# Designing a nanobody against PTS lactose/cellobiose transporter subunit IIA

The target is PTS lactose/cellobiose transporter subunit IIA.

Target sequence: MNNLEEICMQLITFAGSAKSSYIEAMTQARYGELDRARDLISKGKDAYSKCHEIHQQMFTENFNLDESMKTILLVHAEDQMMASETICILAEEIIKSYERIINLENKGES

Starting nanobody, numbered sequentially along the chain: EVQLVESGGGLVQAGGSLRLSCVASGIDIEGLLMAWYRQPPGNERDWVATILGDHTFYADSVKGRFTVSRDNAKNTLYLQMNSLEPEDTATYYCWDDDNDIWGQGTLVTVSS

Every structure and every effect on binding described here comes from computation, not experiment.

## 1. F57W, W95N and D98Y

Problem: Is the nanobody with F57W, W95N and D98Y worth synthesizing for tighter predicted binding?

Solution: No, it is predicted to bind far worse than the starting design, our initial reference. There, binder Phe57 in CDR2 rests on target Glu5, Met69 and Leu73. In CDR3, Trp95 covers target Ile12 and Thr13, and Asp98 grazes target Lys19. The candidate cannot be placed reliably on the target. Small, polar asparagine may sacrifice the packing of Trp95, but no mutation can be blamed individually.

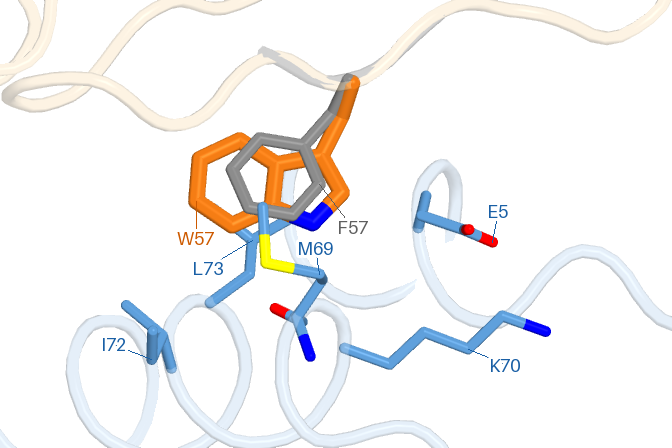
F57W overlaid on the reference pose near target Glu5, Met69 and Leu73, with the old side chain gray, the new one orange and target residues blue. Each close-up shows one of several predicted models, with close polar atoms joined by dashes; the discussion ignores those that don't recur across predictions.

## 2. T50H and D97N

Problem: Do T50H and D97N make a better or a worse binder in the model?

Solution: A far worse one, by prediction. In the reference, binder Thr50 in CDR2 lies against target Met9, and Asp97 in CDR3 hydrogen-bonds to target His76. No dependable binding arrangement emerges for the candidate. Histidine could crowd the methionine, and neutral asparagine could be a poorer partner for His76.

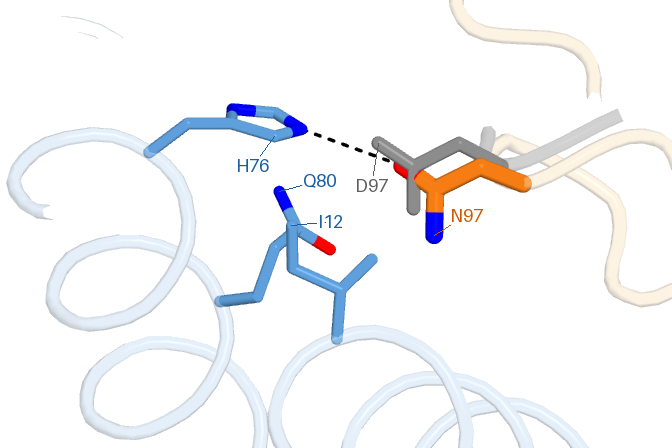
D97N beside target Ile12, His76 and Gln80.

## 3. D97F, N99T and D100W

Problem: Do D97F, N99T and D100W hurt predicted binding?

Solution: Yes, predicted binding suffers badly. All three lie in CDR3, where Asp97 bonds to target His76, Asn99 brushes target Ser20, and Asp100 sits against target Gly16 and Ser20. Phenylalanine cannot keep the hydrogen bond, and two large rings may not fit so near a helix, though their placement is uncertain.

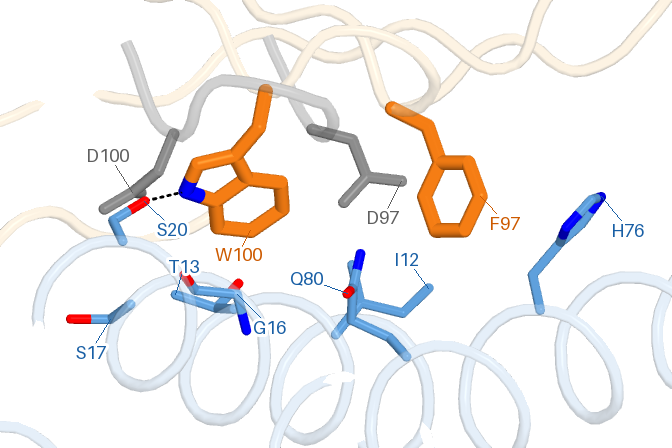
D100W and D97F with target residues including Gly16, Ser20 and His76.

## 4. L33P, T50N and D100E

Problem: Do L33P, T50N and D100E improve complementarity with the target?

Solution: No, computed binding worsens sharply. In the reference, binder Leu33 in CDR1 meets target His76, Thr50 meets target Met9, and Asp100 meets target Gly16 and Ser20. The new contacts cannot be established. Proline might distort the backbone, and asparagine might be too polar for the methionine.

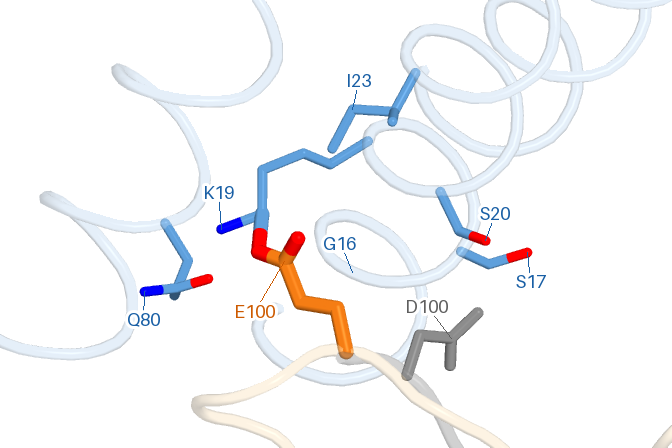
D100E near target Gly16, Lys19 and Ser20.

## 5. D98A

Problem: What is the expected outcome of D98A relative to the reference?

Solution: Binding is expected to be greatly impaired. Binder Asp98 only skims target Lys19, yet the alanine candidate has no trustworthy pose. Attraction to the lysine or an influence on CDR3 shape could matter, but so light a contact does not explain so large a loss.

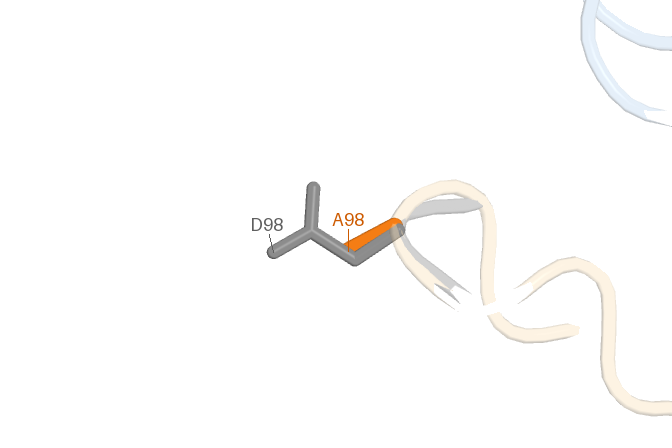
D98A overlaid on the reference pose, with no target residue close enough to draw.

## 6. T50L

Problem: Going by predicted binding, would I regret ordering T50L?

Solution: Probably, as predicted binding gets much worse. Binder Thr50 fits against target Met9, and with leucine the complex no longer models convincingly. A hydrophobic side chain ordinarily suits methionine, so the result suggests there is too little room for this one.

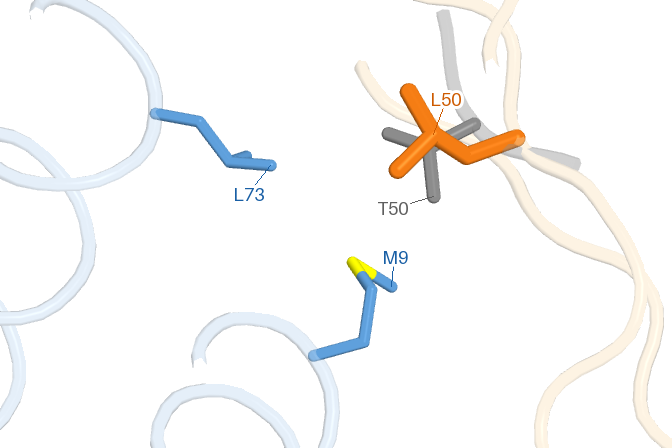
T50L beside target Met9 and Leu73.

## 7. T50I

Problem: Is T50I worth synthesizing for tighter predicted binding?

Solution: No, it is expected to bind worse, though the loss is smaller than with leucine. Its contact with target Met9 is uncertain, like the rest of its pose. Isoleucine branches next to the backbone as threonine does, which may soften the penalty, but it is larger and lacks the hydroxyl.

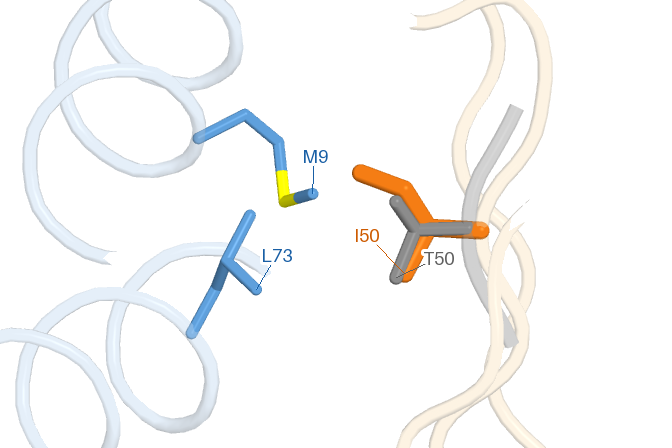
T50I beside target Met9 and Leu73.

## 8. L52Y and D100T

Problem: Do L52Y and D100T give a better or a worse predicted binder?

Solution: A much worse one in the model. In the reference, Leu52 in CDR2 leans on target His76, and binder Asp100 on target Gly16 and Ser20. Tyrosine may be too bulky, and threonine removes a negative charge, but without a reliable pose both explanations are tentative.

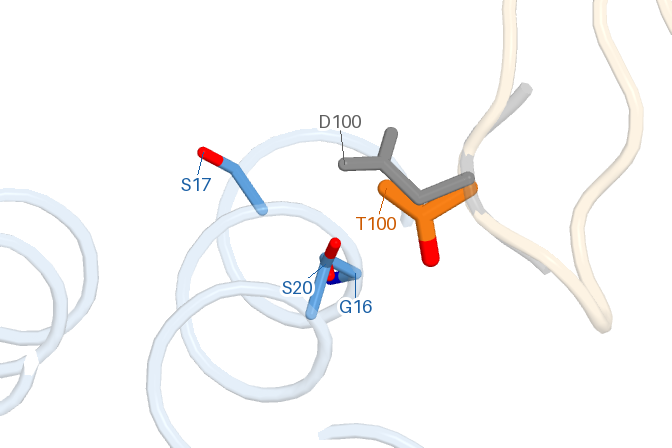
D100T overlaid on the reference pose near target Gly16, Ser17 and Ser20.

## 9. L32K and M34I

Problem: Do L32K and M34I hurt predicted binding?

Solution: No, they are predicted to help, and this candidate replaces the starting design as the reference. Neither CDR1 position touches the target consistently, before or after, so contacts do not explain the gain. An indirect effect on loop shape is possible, from either mutation or both.

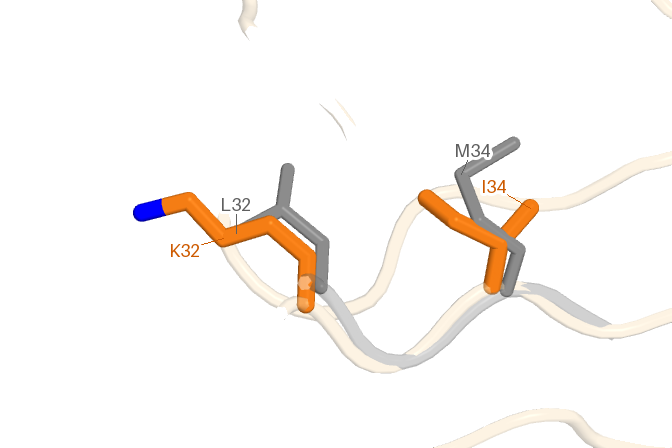
L32K and M34I, with no target residue close enough to draw.

## 10. N99S and D100E

Problem: Do N99S and D100E improve the fit to the target?

Solution: No, modelled binding worsens. Binder Glu100 stays on target Gly16 and forms a salt bridge with target Lys19, but both mutated positions leave target Ser20. Elsewhere, binder His55 gains target Met69, while binder Leu33 and Leu52 come away from target His76. The new salt bridge apparently does not repay the lost packing.

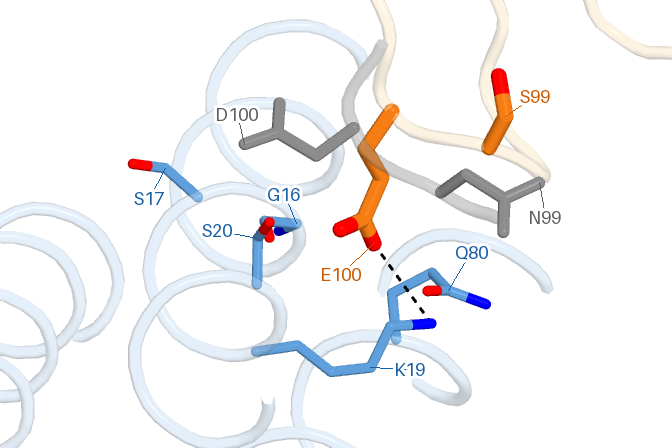
D100E and N99S near target Gly16, Lys19 and Ser20.

## 11. I34M, H55I and D100N

Problem: How are I34M, H55I and D100N expected to affect binding?

Solution: The prediction falls far below the reference. I34M undoes one of the adopted CDR1 mutations, H55I replaces a CDR2 histidine lying on target Ile72, and D100N neutralizes the side chain beside target Gly16 and Ser20. The candidate finds no convincing position, and any of the three could be responsible.

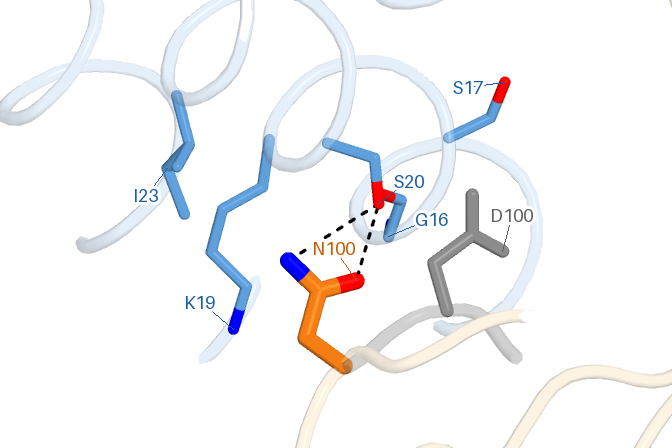
D100N near target Gly16, Lys19 and Ser20.

## 12. W95F

Problem: Is W95F something I would regret ordering?

Solution: Not really, since computed binding is about the same, although the reference keeps Trp95. This binder tryptophan packs against target Ile12 and Thr13, which phenylalanine only just reaches. A smaller aromatic ring seems sufficient despite the lighter contact.

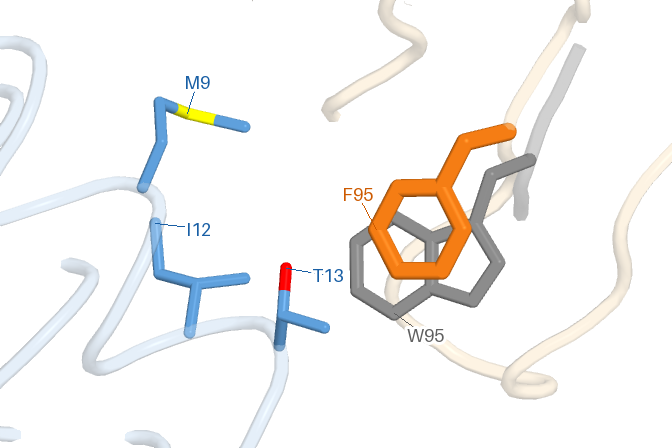
W95F beside target Met9, Ile12 and Thr13.

## 13. D97E

Problem: Is D97E worth making if the goal is tighter predicted binding?

Solution: Yes, predicted binding improves, and this becomes the reference. Binder Asp97 packs against and hydrogen-bonds to target His76. Glu97 keeps both interactions and also reaches target Ile12 and Gln80. The reach of one extra methylene appears to outweigh two losses: binder Leu33 leaves target His76, and binder Asp100 leaves target Gly16.

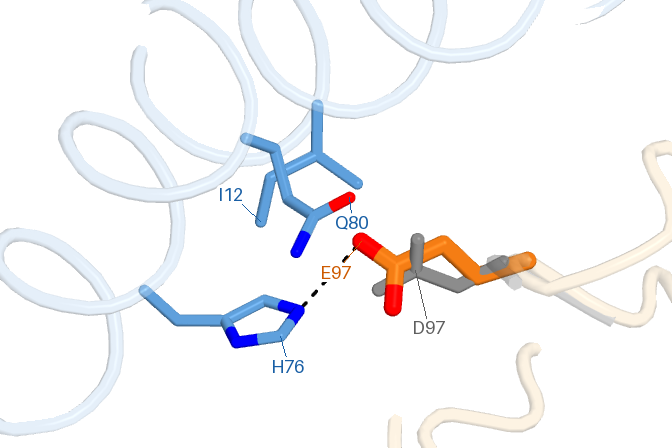
D97E among target Ile12, His76 and Gln80.

## 14. T56L and D98A

Problem: Do T56L and D98A make the modelled binder better or worse?

Solution: Worse, according to the prediction. Position 56 in CDR2 has no lasting target contact with either side chain. Binder Ala98 gives up the faint contact with target Lys19, and binder Phe57 loses target Glu5. The result agrees with D98A alone in candidate 5, although T56L may contribute.

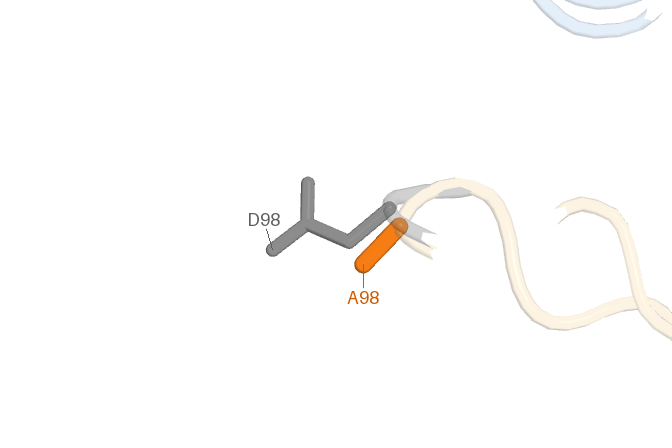
D98A, with no target residue near enough to show.

## 15. H55D, T56L and D98A

Problem: Do H55D, T56L and D98A hurt predicted binding?

Solution: No, predicted binding improves, and all three enter the reference. Binder Asp55 lies against target Met69, whereas His55 lies against target Ile72. Binder Leu56 grazes target Met69, and Ala98 grazes target Lys19. Binder Asp100 regains target Gly16, while Phe57 again loses target Glu5.

Only H55D separates this from candidate 14, so it earns the credit in this background. The smaller aspartate may let CDR2 settle toward Met69, but the contacts show no partner for its charge.

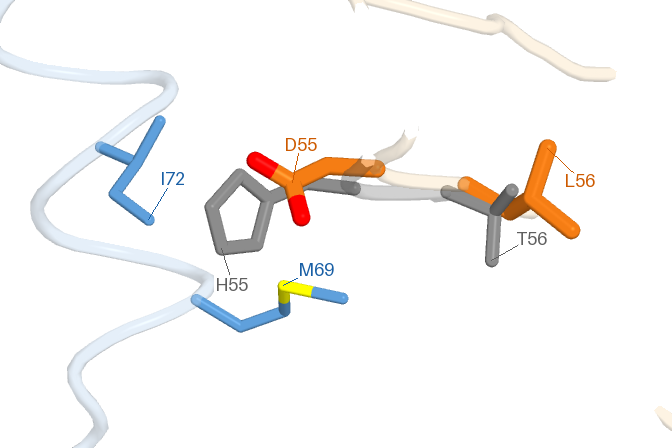
H55D and T56L beside target Met69 and Ile72.

## 16. F57S, E97D and A98Y

Problem: Do F57S, E97D and A98Y improve complementarity?

Solution: No, computed binding worsens. Binder Ser57 keeps target Met69 but trades target Leu73 for Glu5. Binder Asp97 holds target His76 without reaching Ile12 or Gln80, and Tyr98 finds no steady partner. Binder Leu33 and Trp95 gain target Met9, but Leu33 loses target Ile12 and Leu52 loses target His76. Shortening positions 57 and 97 plausibly costs packing, consistent with candidate 13.

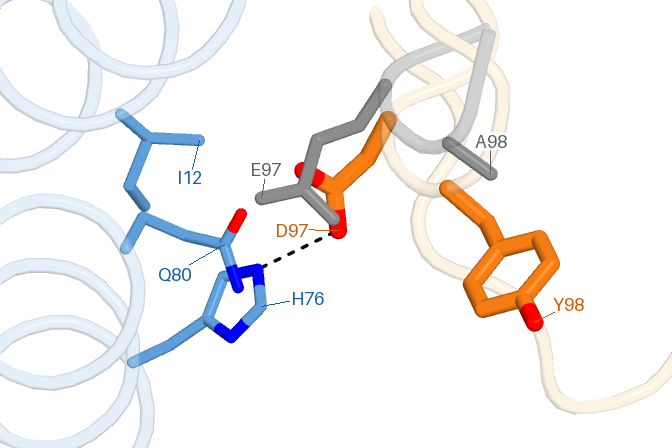
E97D and A98Y with target Ile12, His76 and Gln80.

## 17. A98V

Problem: What binding outcome is expected for A98V?

Solution: Binding is predicted to be comparable, and the reference keeps Ala98. Both binder side chains merely brush target Lys19, so the added hydrophobic bulk seems to find little to cover.

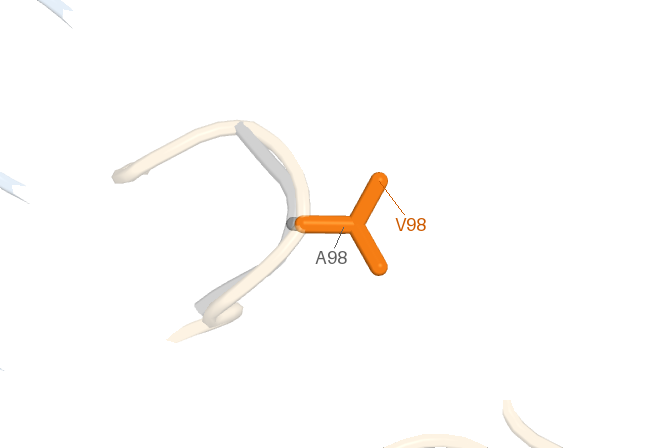
A98V, with no target residue within drawing range.

## 18. E97T

Problem: Would I regret ordering E97T?

Solution: Probably, because modelled binding gets far worse. Binder Thr97 keeps target Ile12 but loses Gln80 and both the packing and the hydrogen bond with His76. Binder Leu33 shifts from target Ile12 to His76, and binder Asp100 loses target Gly16. Short, uncharged threonine seems unable to span the target's helices as glutamate does.

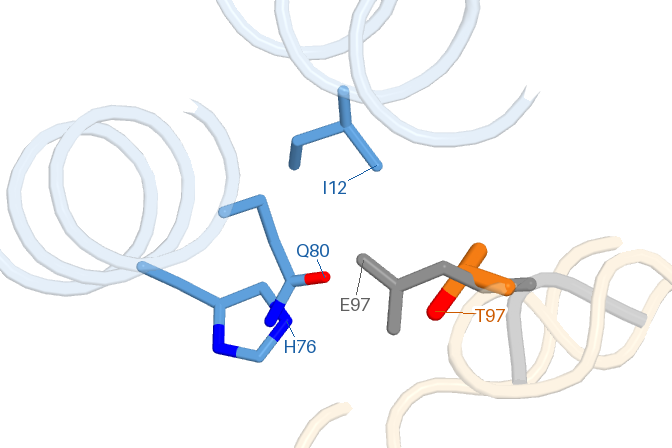
E97T near target Ile12, His76 and Gln80.

## The resulting design

The best design is candidate 15, which carries L32K, M34I, H55D, T56L, D97E and D98A. It is predicted to bind far better than the start, with a confidently modelled interface.

Final sequence: EVQLVESGGGLVQAGGSLRLSCVASGIDIEGKLIAWYRQPPGNERDWVATILGDDLFYADSVKGRFTVSRDNAKNTLYLQMNSLEPEDTATYYCWDEANDIWGQGTLVTVSS

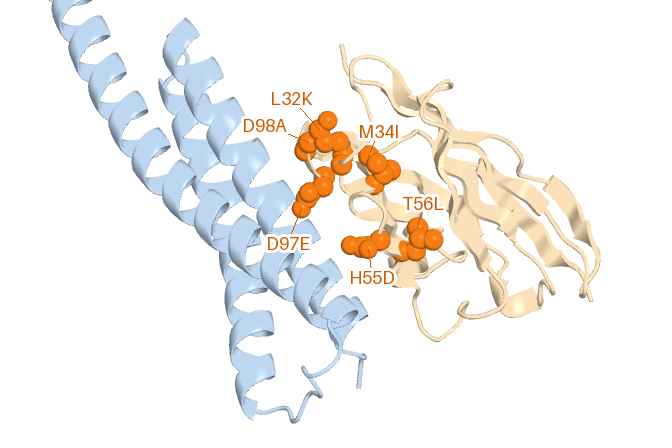
The final complex, with the target pale blue, the binder pale orange and side chains that differ from the start as orange spheres.

## What this target wants from a binder

The predictions favor a binder that spans two helical stretches of the target, Glu5 to Ser20 and Met69 to Gln80. The clearest preference is glutamate at binder position 97, long enough to touch target Ile12 and Gln80 while hydrogen-bonding to His76. Aspartate does less well, and threonine much less.

On the binder, they also favor compact Thr50 against target Met9, aspartate at 55 beside target Met69, and tryptophan or phenylalanine at 95 over target Ile12 and Thr13. Lys32 and Ile34 help as a pair without steady contact.

Binder Leu33, Leu52 and Phe57 supply hydrophobic packing, and Asp100 hydrogen-bonds to target Ser20. All look worth keeping, although they are only ever changed alongside other mutations. The binder's framework contacts remain untested: Tyr37 hydrogen-bonds to target Thr13, Asp60 to target Asn3, and Trp47 covers target Glu5, Glu6 and Met9.

The predictions argue against enlarging position 50 or shortening position 97. Position 98 calls for care: removing its aspartate is very costly in the starting design, yet alanine and valine do about equally well once the other adopted mutations are present.